# Substitutions in an antibody Fv against a DUF5678 protein

The target was a DUF5678 domain-containing protein from the Parcubacteria group.

Target sequence: MSEKFIGKNIKLSLEFDRYLSKHPDTFKKIPKGACVVITVKGDDAFNRQSKILVDKTRTKTRKCIEARKEGSRWILQPSAV

Starting Fv, numbered sequentially along each chain: VH: QVQLVQSGAEVKKPGSSVKVSCKASGGSASLGIISWVRQAPGQGLEWMGWILSSEPVTNYAQKFQGRVIITADESSNTAYMELNSLKSEDTAVYYCAKARSSIVPPPIPSHTLYMRIWGQGTMVTVSS VL: DIVLTQTPLSLPVSLGDQASISCRSSQSLEDGNRNNYLHWYLQKPGQSPKLLIYKVSNRASGVPDRFSGSGSGTDFTLKISRVEAEDLGVYFCSQSNIYYPPTFGAGTKLELK

Folding the sequences together gives this model.
Amino acid sequence: MSEKFIGKNIKLSLEFDRYLSKHPDTFKKIPKGACVVITVKGDDAFNRQSKILVDKTRTKTRKCIEARKEGSRWILQPSAV
Amino acid sequence: QVQLVQSGAEVKKPGSSVKVSCKASGGSASLGIISWVRQAPGQGLEWMGWILSSEPVTNYAQKFQGRVIITADESSNTAYMELNSLKSEDTAVYYCAKARSSIVPPPIPSHTLYMRIWGQGTMVTVSS
Amino acid sequence: DIVLTQTPLSLPVSLGDQASISCRSSQSLEDGNRNNYLHWYLQKPGQSPKLLIYKVSNRASGVPDRFSGSGSGTDFTLKISRVEAEDLGVYFCSQSNIYYPPTFGAGTKLELK
Repeated sequence: MSEKFIGKNIKLSLEFDRYLSKHPDTFKKIPKGACVVITVKGDDAFNRQSKILVDKTRTKTRKCIEARKEGSRWILQPSAV
Repeated sequence: QVQLVQSGAEVKKPGSSVKVSCKASGGSASLGIISWVRQAPGQGLEWMGWILSSEPVTNYAQKFQGRVIITADESSNTAYMELNSLKSEDTAVYYCAKARSSIVPPPIPSHTLYMRIWGQGTMVTVSS
Repeated sequence: DIVLTQTPLSLPVSLGDQASISCRSSQSLEDGNRNNYLHWYLQKPGQSPKLLIYKVSNRASGVPDRFSGSGSGTDFTLKISRVEAEDLGVYFCSQSNIYYPPTFGAGTKLELK
């Protein structure tokens, strides 16, 4: 894991956490115990690394949700990983 | 080997401010994540905040929110911690430390930070 | 905030003794099957703290194998199999998760009898 990926992942993780605290309806859409993969529109290299990380560490029975940052908004969608 | 060298001791009056520097040097030195921790005489360790220098992103302990400003200058590999409105209970040794992040696996990715490399400390004495 | 309670606060020993230091957290540091948020630091007299153990049980570079960490959930232990003079000082446990403020235990002073 590169320092650049780790740093961006920390930044985006904190941003998503803050977003959820302000958007309880979005928080409700995340199943209890779901794995979350963080992605950002326009950064394919980061998104690939983020998906590889989650795929390596998740259990096979756990559903994953993609949290994708698009500008100032976060979009939740089912993840292929 | 990366080393962190801090600015020298300071004596301050109540109500003033202090700005402590923390320069990373040696090897292929980079700031990365710099954490600031203080230790009052005879006391334990108290976390003040950290900065992810490349973004940048800061995180402050609630106790210091509004009084502490942590910054980084990547061109000089130097982080700074400024503490305003000093009180006598702010008398302490102030440490900077370079943290390493380790991702904690699912269900939700999180990061644990542990301070691998510490500066030598800067004594700040606040007295009238 | 997560409170870390260390016991004992003072641990007098003779050189060669086995030593054991406890750290209990006010909340579980376990996430699923993981306990990767707890770390140990040693501060020798007159020195800066130094990382000793990270993520419960991993020794930092240069730390002798007489140091071991263990634990899960709320209960964590640092053991020293044979205390040497250079091991004297104050041991701090610490927890860190980017979503919460990092905190330290109050410290355990390992000192000669």

All structures and outcomes came from computational prediction, and none was measured in an assay.

## VH Pro106Leu and VL Gly32Ser

The first candidate, carrying VH Pro106Leu and VL Gly32Ser, was predicted to bind more weakly than the starting design, which remained the baseline. In CDR-H3, the proline had rested against target Thr57 and Arg58, whereas leucine lay against Cys35 and Arg62. The CDR-L1 serine only grazed target Arg62, and VH Lys98 gained a salt bridge to target Glu3. These contacts did not clearly explain the loss.

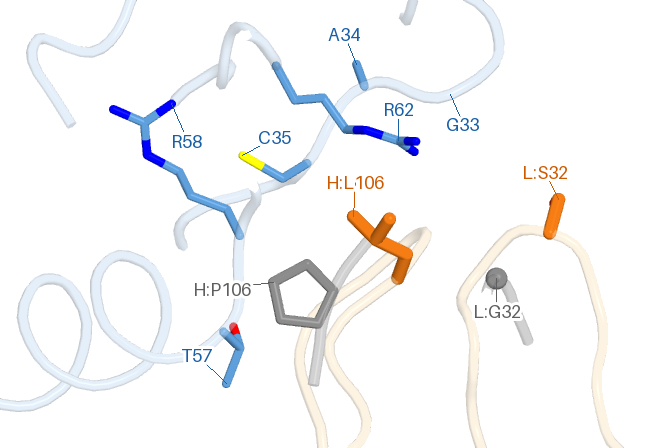
VH Pro106Leu and VL Gly32Ser near target Cys35, Thr57, Arg58 and Arg62, with old side chains gray, new ones orange and target residues blue. Each close-up shows one of several predicted models, with close polar atoms joined by dashes; the text follows the consensus of the predictions, so the two can differ.

## VH Val57Arg and Ser101Tyr

With VH Val57Arg and Ser101Tyr in place, modelled engagement was worse than the baseline's. The complex could not be placed reliably. The CDR-H2 valine had contacted target Lys11, which might repel arginine, while tyrosine may have crowded target Ile6 and Ile10, which the CDR-H3 serine had only brushed.

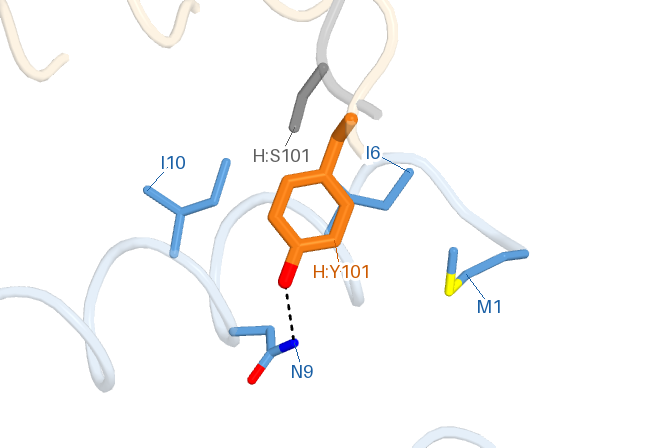
VH Ser101Tyr near target Ile6, Asn9 and Ile10.

## VH Ile33Arg and VL Tyr99Arg

The predicted outcome of VH Ile33Arg and VL Tyr99Arg was a large loss, with no dependable binding geometry. The CDR-L3 tyrosine had covered Ser13, Leu14 and Asp17 on a target helix, and the CDR-H1 isoleucine had lightly touched target Ile10. Two positive charges probably suited this partly hydrophobic face poorly.

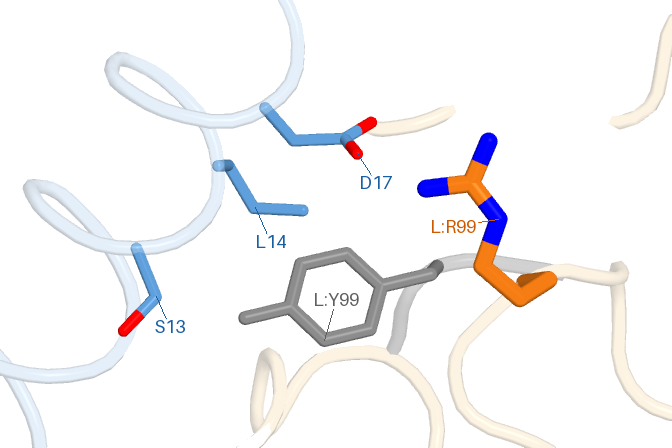
VL Tyr99Arg laid onto the baseline pose, beside target Ser13, Leu14 and Asp17.

## VH Ser30Asp and VL Ile98Val

The candidate combining VH Ser30Asp and VL Ile98Val was computed to bind less strongly than the baseline. The CDR-H1 aspartate put a negative charge near target Glu3. In CDR-L3, valine, one carbon smaller than isoleucine, kept target Leu14 but lost Ile10. Repulsion, reduced packing or both could have been responsible.

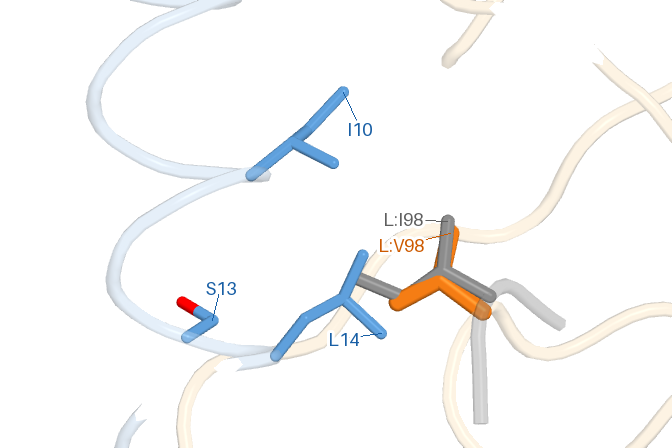
VL Ile98Val beside target Ile10, Ser13 and Leu14.

## VH Ile103Phe and VL Ile98Val

With VH Ile103Phe and VL Ile98Val, the target was predicted to be engaged less well than by the baseline. The CDR-H3 phenylalanine kept target Leu53 and added Thr57, and VH Ser30 gained a hydrogen bond to target Glu3. The VL valine again lost target Ile10, suggesting that this contact mattered, although the substitution was never tested alone.

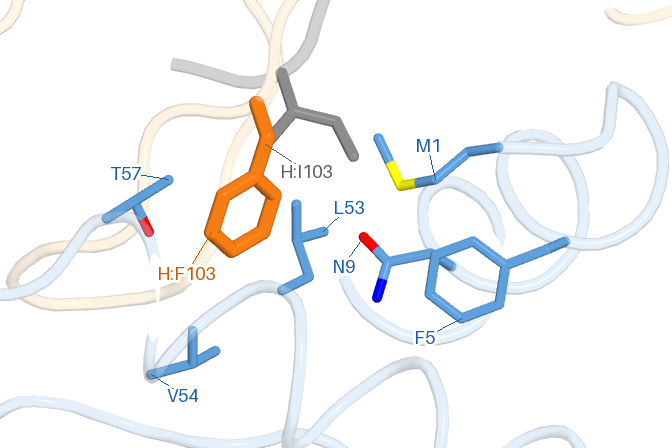
VH Ile103Phe near target Phe5, Leu53 and Thr57.

## VH Leu52Phe, VH Ile103Pro and VL Tyr99Arg

The computed result of VH Leu52Phe, VH Ile103Pro and VL Tyr99Arg was a loss. In CDR-H2, phenylalanine retained target Gly7 but exchanged Ile10 for Ile6. The proline kept target Leu53 and added Met1. The arginine contacted target Asp17 but gave up Ser13 and Leu14, so reduced coverage of the helix was a plausible cause.

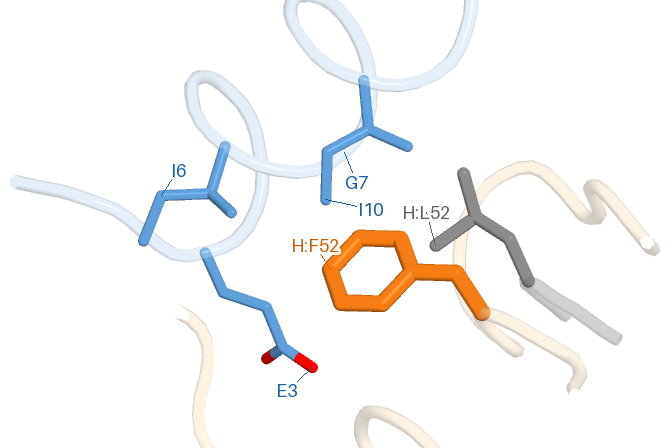
VH Leu52Phe beside target Ile6, Gly7 and Ile10.

## VH Pro106Leu, VH Pro107Thr and VL Tyr99Pro

A candidate with VH Pro106Leu, VH Pro107Thr and VL Tyr99Pro was predicted to bind far more weakly than the baseline. Its placement was uncertain. VH Pro107 had touched target Gly33 and shared a backbone hydrogen bond with Val36, in a strand. Changing both prolines while removing the tyrosine ring may have disturbed strand and helix contacts together.

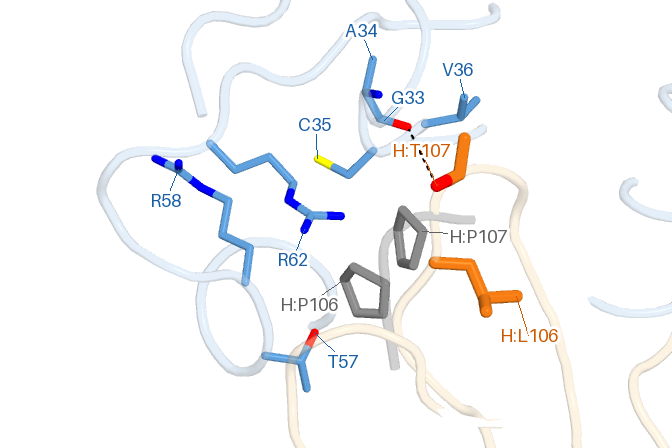
VH Pro106Leu and Pro107Thr near target Gly33, Val36 and Thr57.

## VH Ile33Thr and Ser101Tyr

With VH Ile33Thr and Ser101Tyr, modelled engagement was far worse than the baseline's, and no reliable complex emerged. Both original residues had lightly contacted target Ile10. This second loss involving VH Tyr101 was consistent with limited room there, though the more polar threonine could also have contributed.

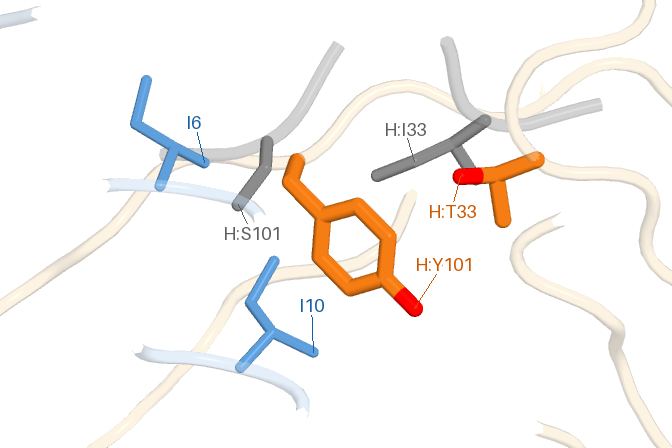
VH Ser101Tyr and Ile33Thr near target Ile6 and Ile10.

## VH Ser101Ala, Pro106Leu and Pro107Gly

The predicted outcome of VH Ser101Ala, Pro106Leu and Pro107Gly was an improvement, and all three entered the baseline. Alanine, like serine, only brushed target Ile6 and Ile10. Leucine again exchanged target Thr57 and Arg58 for Cys35 and Arg62. Glycine formed its backbone hydrogen bond with target Ala34 instead of Val36, and VH Ile108 gained contact with target Phe16.

Replacing two rigid prolines may have let CDR-H3 settle differently along the strand. The leucine had also appeared in two losing candidates, however, and no single substitution could be credited.

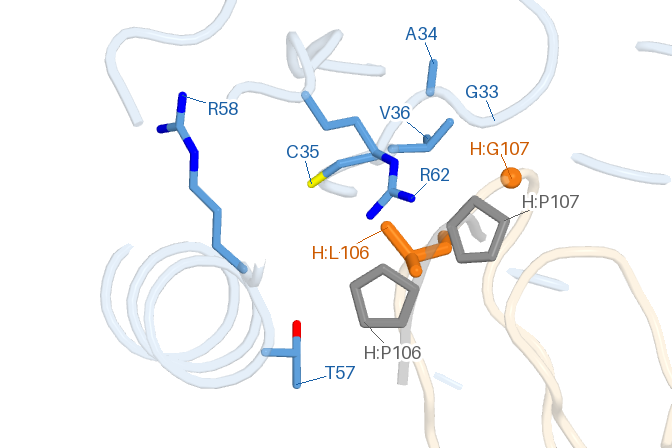
VH Pro106Leu and Pro107Gly near target Ala34, Cys35, Val36 and Arg62.

## VH Trp50Leu, Ile103Ser and Pro109Leu

The candidate bearing VH Trp50Leu, Ile103Ser and Pro109Leu was expected to bind far more weakly than the new baseline and could not be positioned with confidence. The CDR-H2 tryptophan had skimmed target Ile10 and Leu14. The isoleucine had contacted target Ile6, Asn9 and Leu53, and the proline had met target Val36 and Ile38. A small polar serine probably sacrificed hydrophobic packing, and removing the proline may have reshaped the loop.

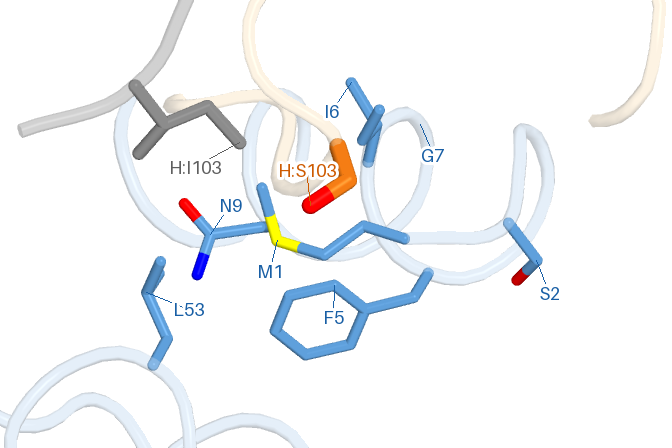
VH Ile103Ser laid onto the baseline pose, near target Ile6, Asn9 and Leu53.

## VH Leu106Tyr and Gly107Val

With VH Leu106Tyr and Gly107Val, predicted engagement fell below the baseline's. Tyrosine only grazed target Ala34 to Val36, whereas leucine had rested against Cys35 and Arg62. Valine kept the backbone bond to target Ala34 and added Gly33, and VL Asn33 gained a hydrogen bond to target Arg62. VH Ile108 lost target Phe16, however, suggesting that the bulkier pair shifted the loop.

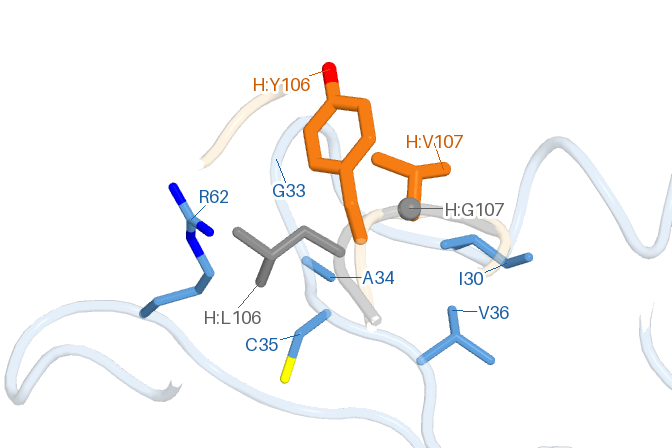
VH Gly107Val and Leu106Tyr near target Gly33, Ala34, Cys35 and Arg62.

## VH Trp50Val and VL Tyr99Thr

The modelled effect of VH Trp50Val and VL Tyr99Thr was a large loss, leaving the binding geometry unresolved. Both aromatic residues had bordered target Leu14, with the tyrosine also covering Ser13 and Asp17. Their short, branched replacements probably could not span the same surface.

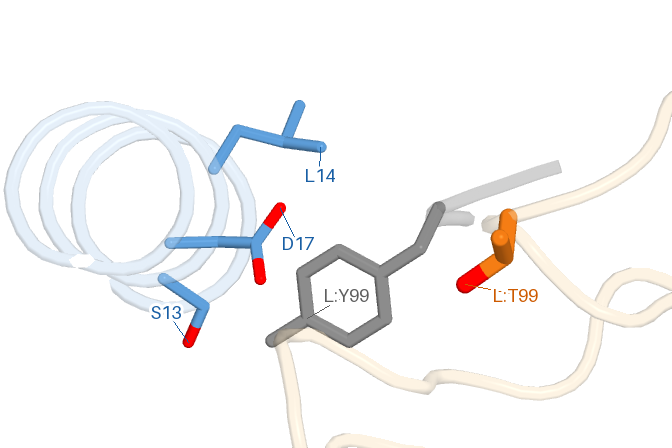
VL Tyr99Thr laid onto the baseline pose, beside target Ser13, Leu14 and Asp17.

## VH Ala101Glu, Pro109Lys and His111Phe

The candidate with VH Ala101Glu, Pro109Lys and His111Phe was predicted to bind far less strongly than the baseline. No trustworthy arrangement was found. Glutamate near target Ile6 and Ile10, and lysine near target Val36 and Ile38, would likely be costly charges to bury. Phenylalanine also lacked a polar group to replace the histidine's hydrogen bond to target Asn9.

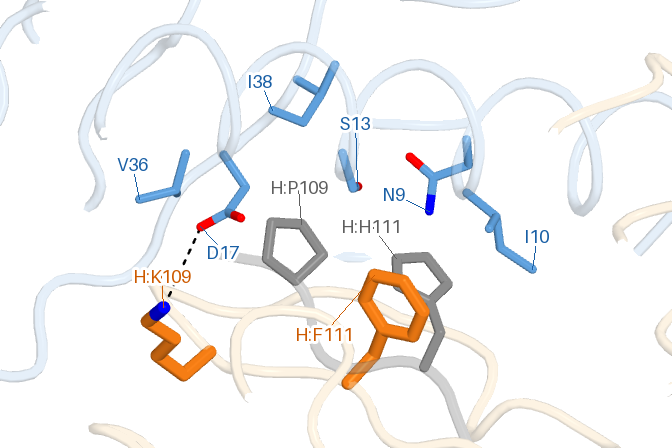
VH His111Phe and Pro109Lys near target Asn9, Ile10, Val36 and Ile38.

## VH Ile103Val and His111Tyr

With VH Ile103Val and His111Tyr, the target was predicted to be engaged better than by the baseline, and both were carried forward. The CDR-H3 tyrosine preserved the hydrogen bond to target Asn9 and the contact with Ile10, while adding packing against Ile6 and Asn9. Valine gave up those latter two contacts but kept target Leu53, so it may have made room for the larger ring. Elsewhere, VH Glu55 gained target Gly7, VH Pro105 lost target Leu53, and VH Leu106 lost target Arg62.

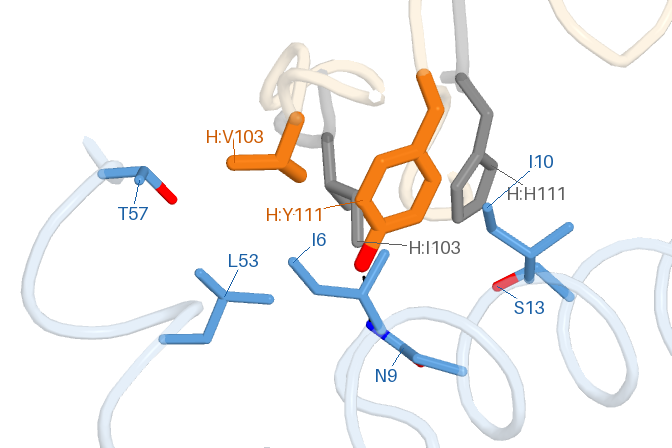
VH His111Tyr and Ile103Val near target Ile6, Asn9, Ile10 and Leu53.

## VH Leu52Trp, Val57Ile and Tyr111Leu

The computed outcome of VH Leu52Trp, Val57Ile and Tyr111Leu was a large loss, without a credible docking arrangement. Leucine could not reproduce the tyrosine's hydrogen bond to target Asn9. The enlarged CDR-H2 side chains may also have crowded target Gly7, Ile10 and Lys11, which their predecessors had contacted.

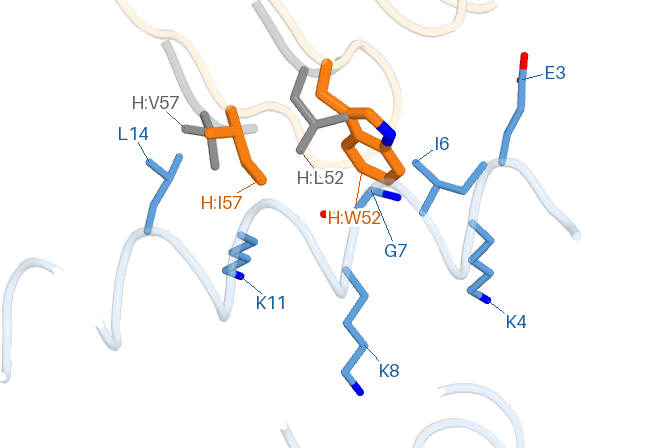
VH Leu52Trp and Val57Ile near target Gly7, Lys8 and Lys11.

## VH Pro56Asp and VL Pro102Ile

The candidate carrying VH Pro56Asp and VL Pro102Ile was predicted to bind more strongly and became the baseline. Neither position, in CDR-H2 and CDR-L3 respectively, consistently touched the target before or after. Neighbouring VH Glu55 gained contact with target Lys8, hinting at a loop adjustment, but direct contacts did not explain the gain.

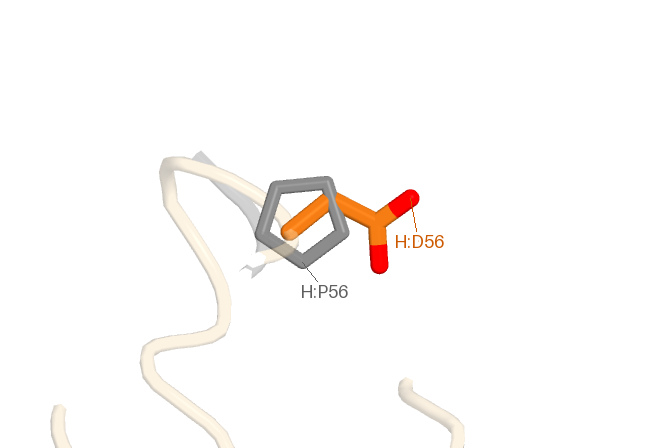
VH Pro56Asp, with no target residue close enough to be drawn.

## VH Pro105Gly, VH Gly107Thr and VL Asp31Tyr

With VH Pro105Gly, VH Gly107Thr and VL Asp31Tyr, modelled engagement was about as good as the baseline's, and the substitutions were not retained. Glycine lost the proline's contact with target Thr57, and threonine lost the backbone bond that VH Gly107 by then made with target Val36. VH Leu106 took over that bond and gained target Cys35 and Val54, possibly compensating. The CDR-L1 position made no lasting contact in either form.

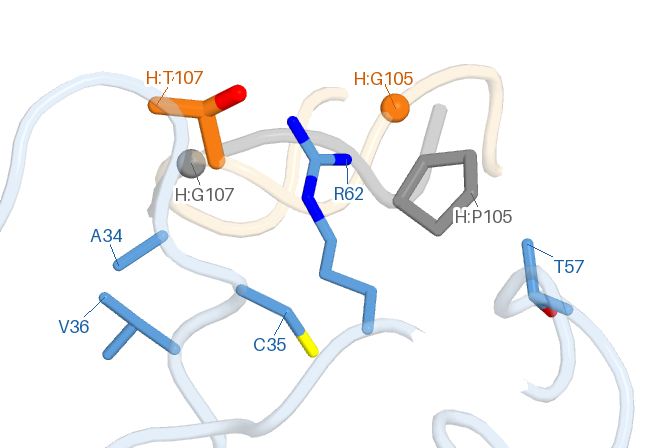
VH Gly107Thr and Pro105Gly near target Cys35, Val36 and Thr57.

## The final design and what the predictions favored

The best design carried VH Pro56Asp, Ser101Ala, Ile103Val, Pro106Leu, Pro107Gly and His111Tyr, together with VL Pro102Ile. It was predicted to bind far better than the starting Fv, through a confidently modelled interface.

Final sequence: VH: QVQLVQSGAEVKKPGSSVKVSCKASGGSASLGIISWVRQAPGQGLEWMGWILSSEDVTNYAQKFQGRVIITADESSNTAYMELNSLKSEDTAVYYCAKARASVVPLGIPSYTLYMRIWGQGTMVTVSS VL: DIVLTQTPLSLPVSLGDQASISCRSSQSLEDGNRNNYLHWYLQKPGQSPKLLIYKVSNRASGVPDRFSGSGSGTDFTLKISRVEAEDLGVYFCSQSNIYYPITFGAGTKLELK

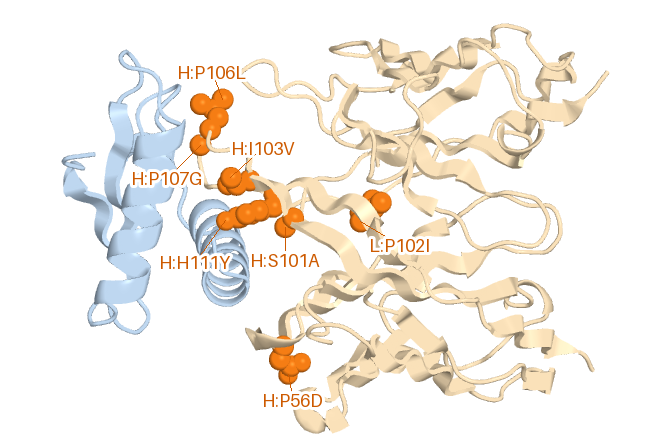
The final complex, with the target pale blue, the binder pale orange and side chains that differ from the start as orange spheres.

Along the target helix from Ile6 to Leu20, the predictions favored hydrophobic and aromatic coverage by VH Leu52, Ile108 and Tyr111 and by VL Ile98 and Tyr99. Polar contacts complemented this packing. VH Tyr111 hydrogen-bonded to target Asn9, VH Glu55 formed a salt bridge with target Lys11, and VH Ser30 and Lys98 engaged target Glu3.

At the target strand, they favored a CDR-H3 backbone hydrogen bond, whose exact position could vary, with leucine and glycine at VH 106 and 107 and with VH Pro109 against target Val36 and Ile38. A small residue at VH 101 and a modest aliphatic one at VH 103, facing target Leu53, completed the preferred loop.

The predictions disfavored candidates that placed charges against hydrophobic patches or like charges, added bulk at VH 52 or 101, shortened VL Ile98, or removed the rings of VH Trp50 or VL Tyr99. Because every candidate combined substitutions, these preferences for individual positions remained inferences.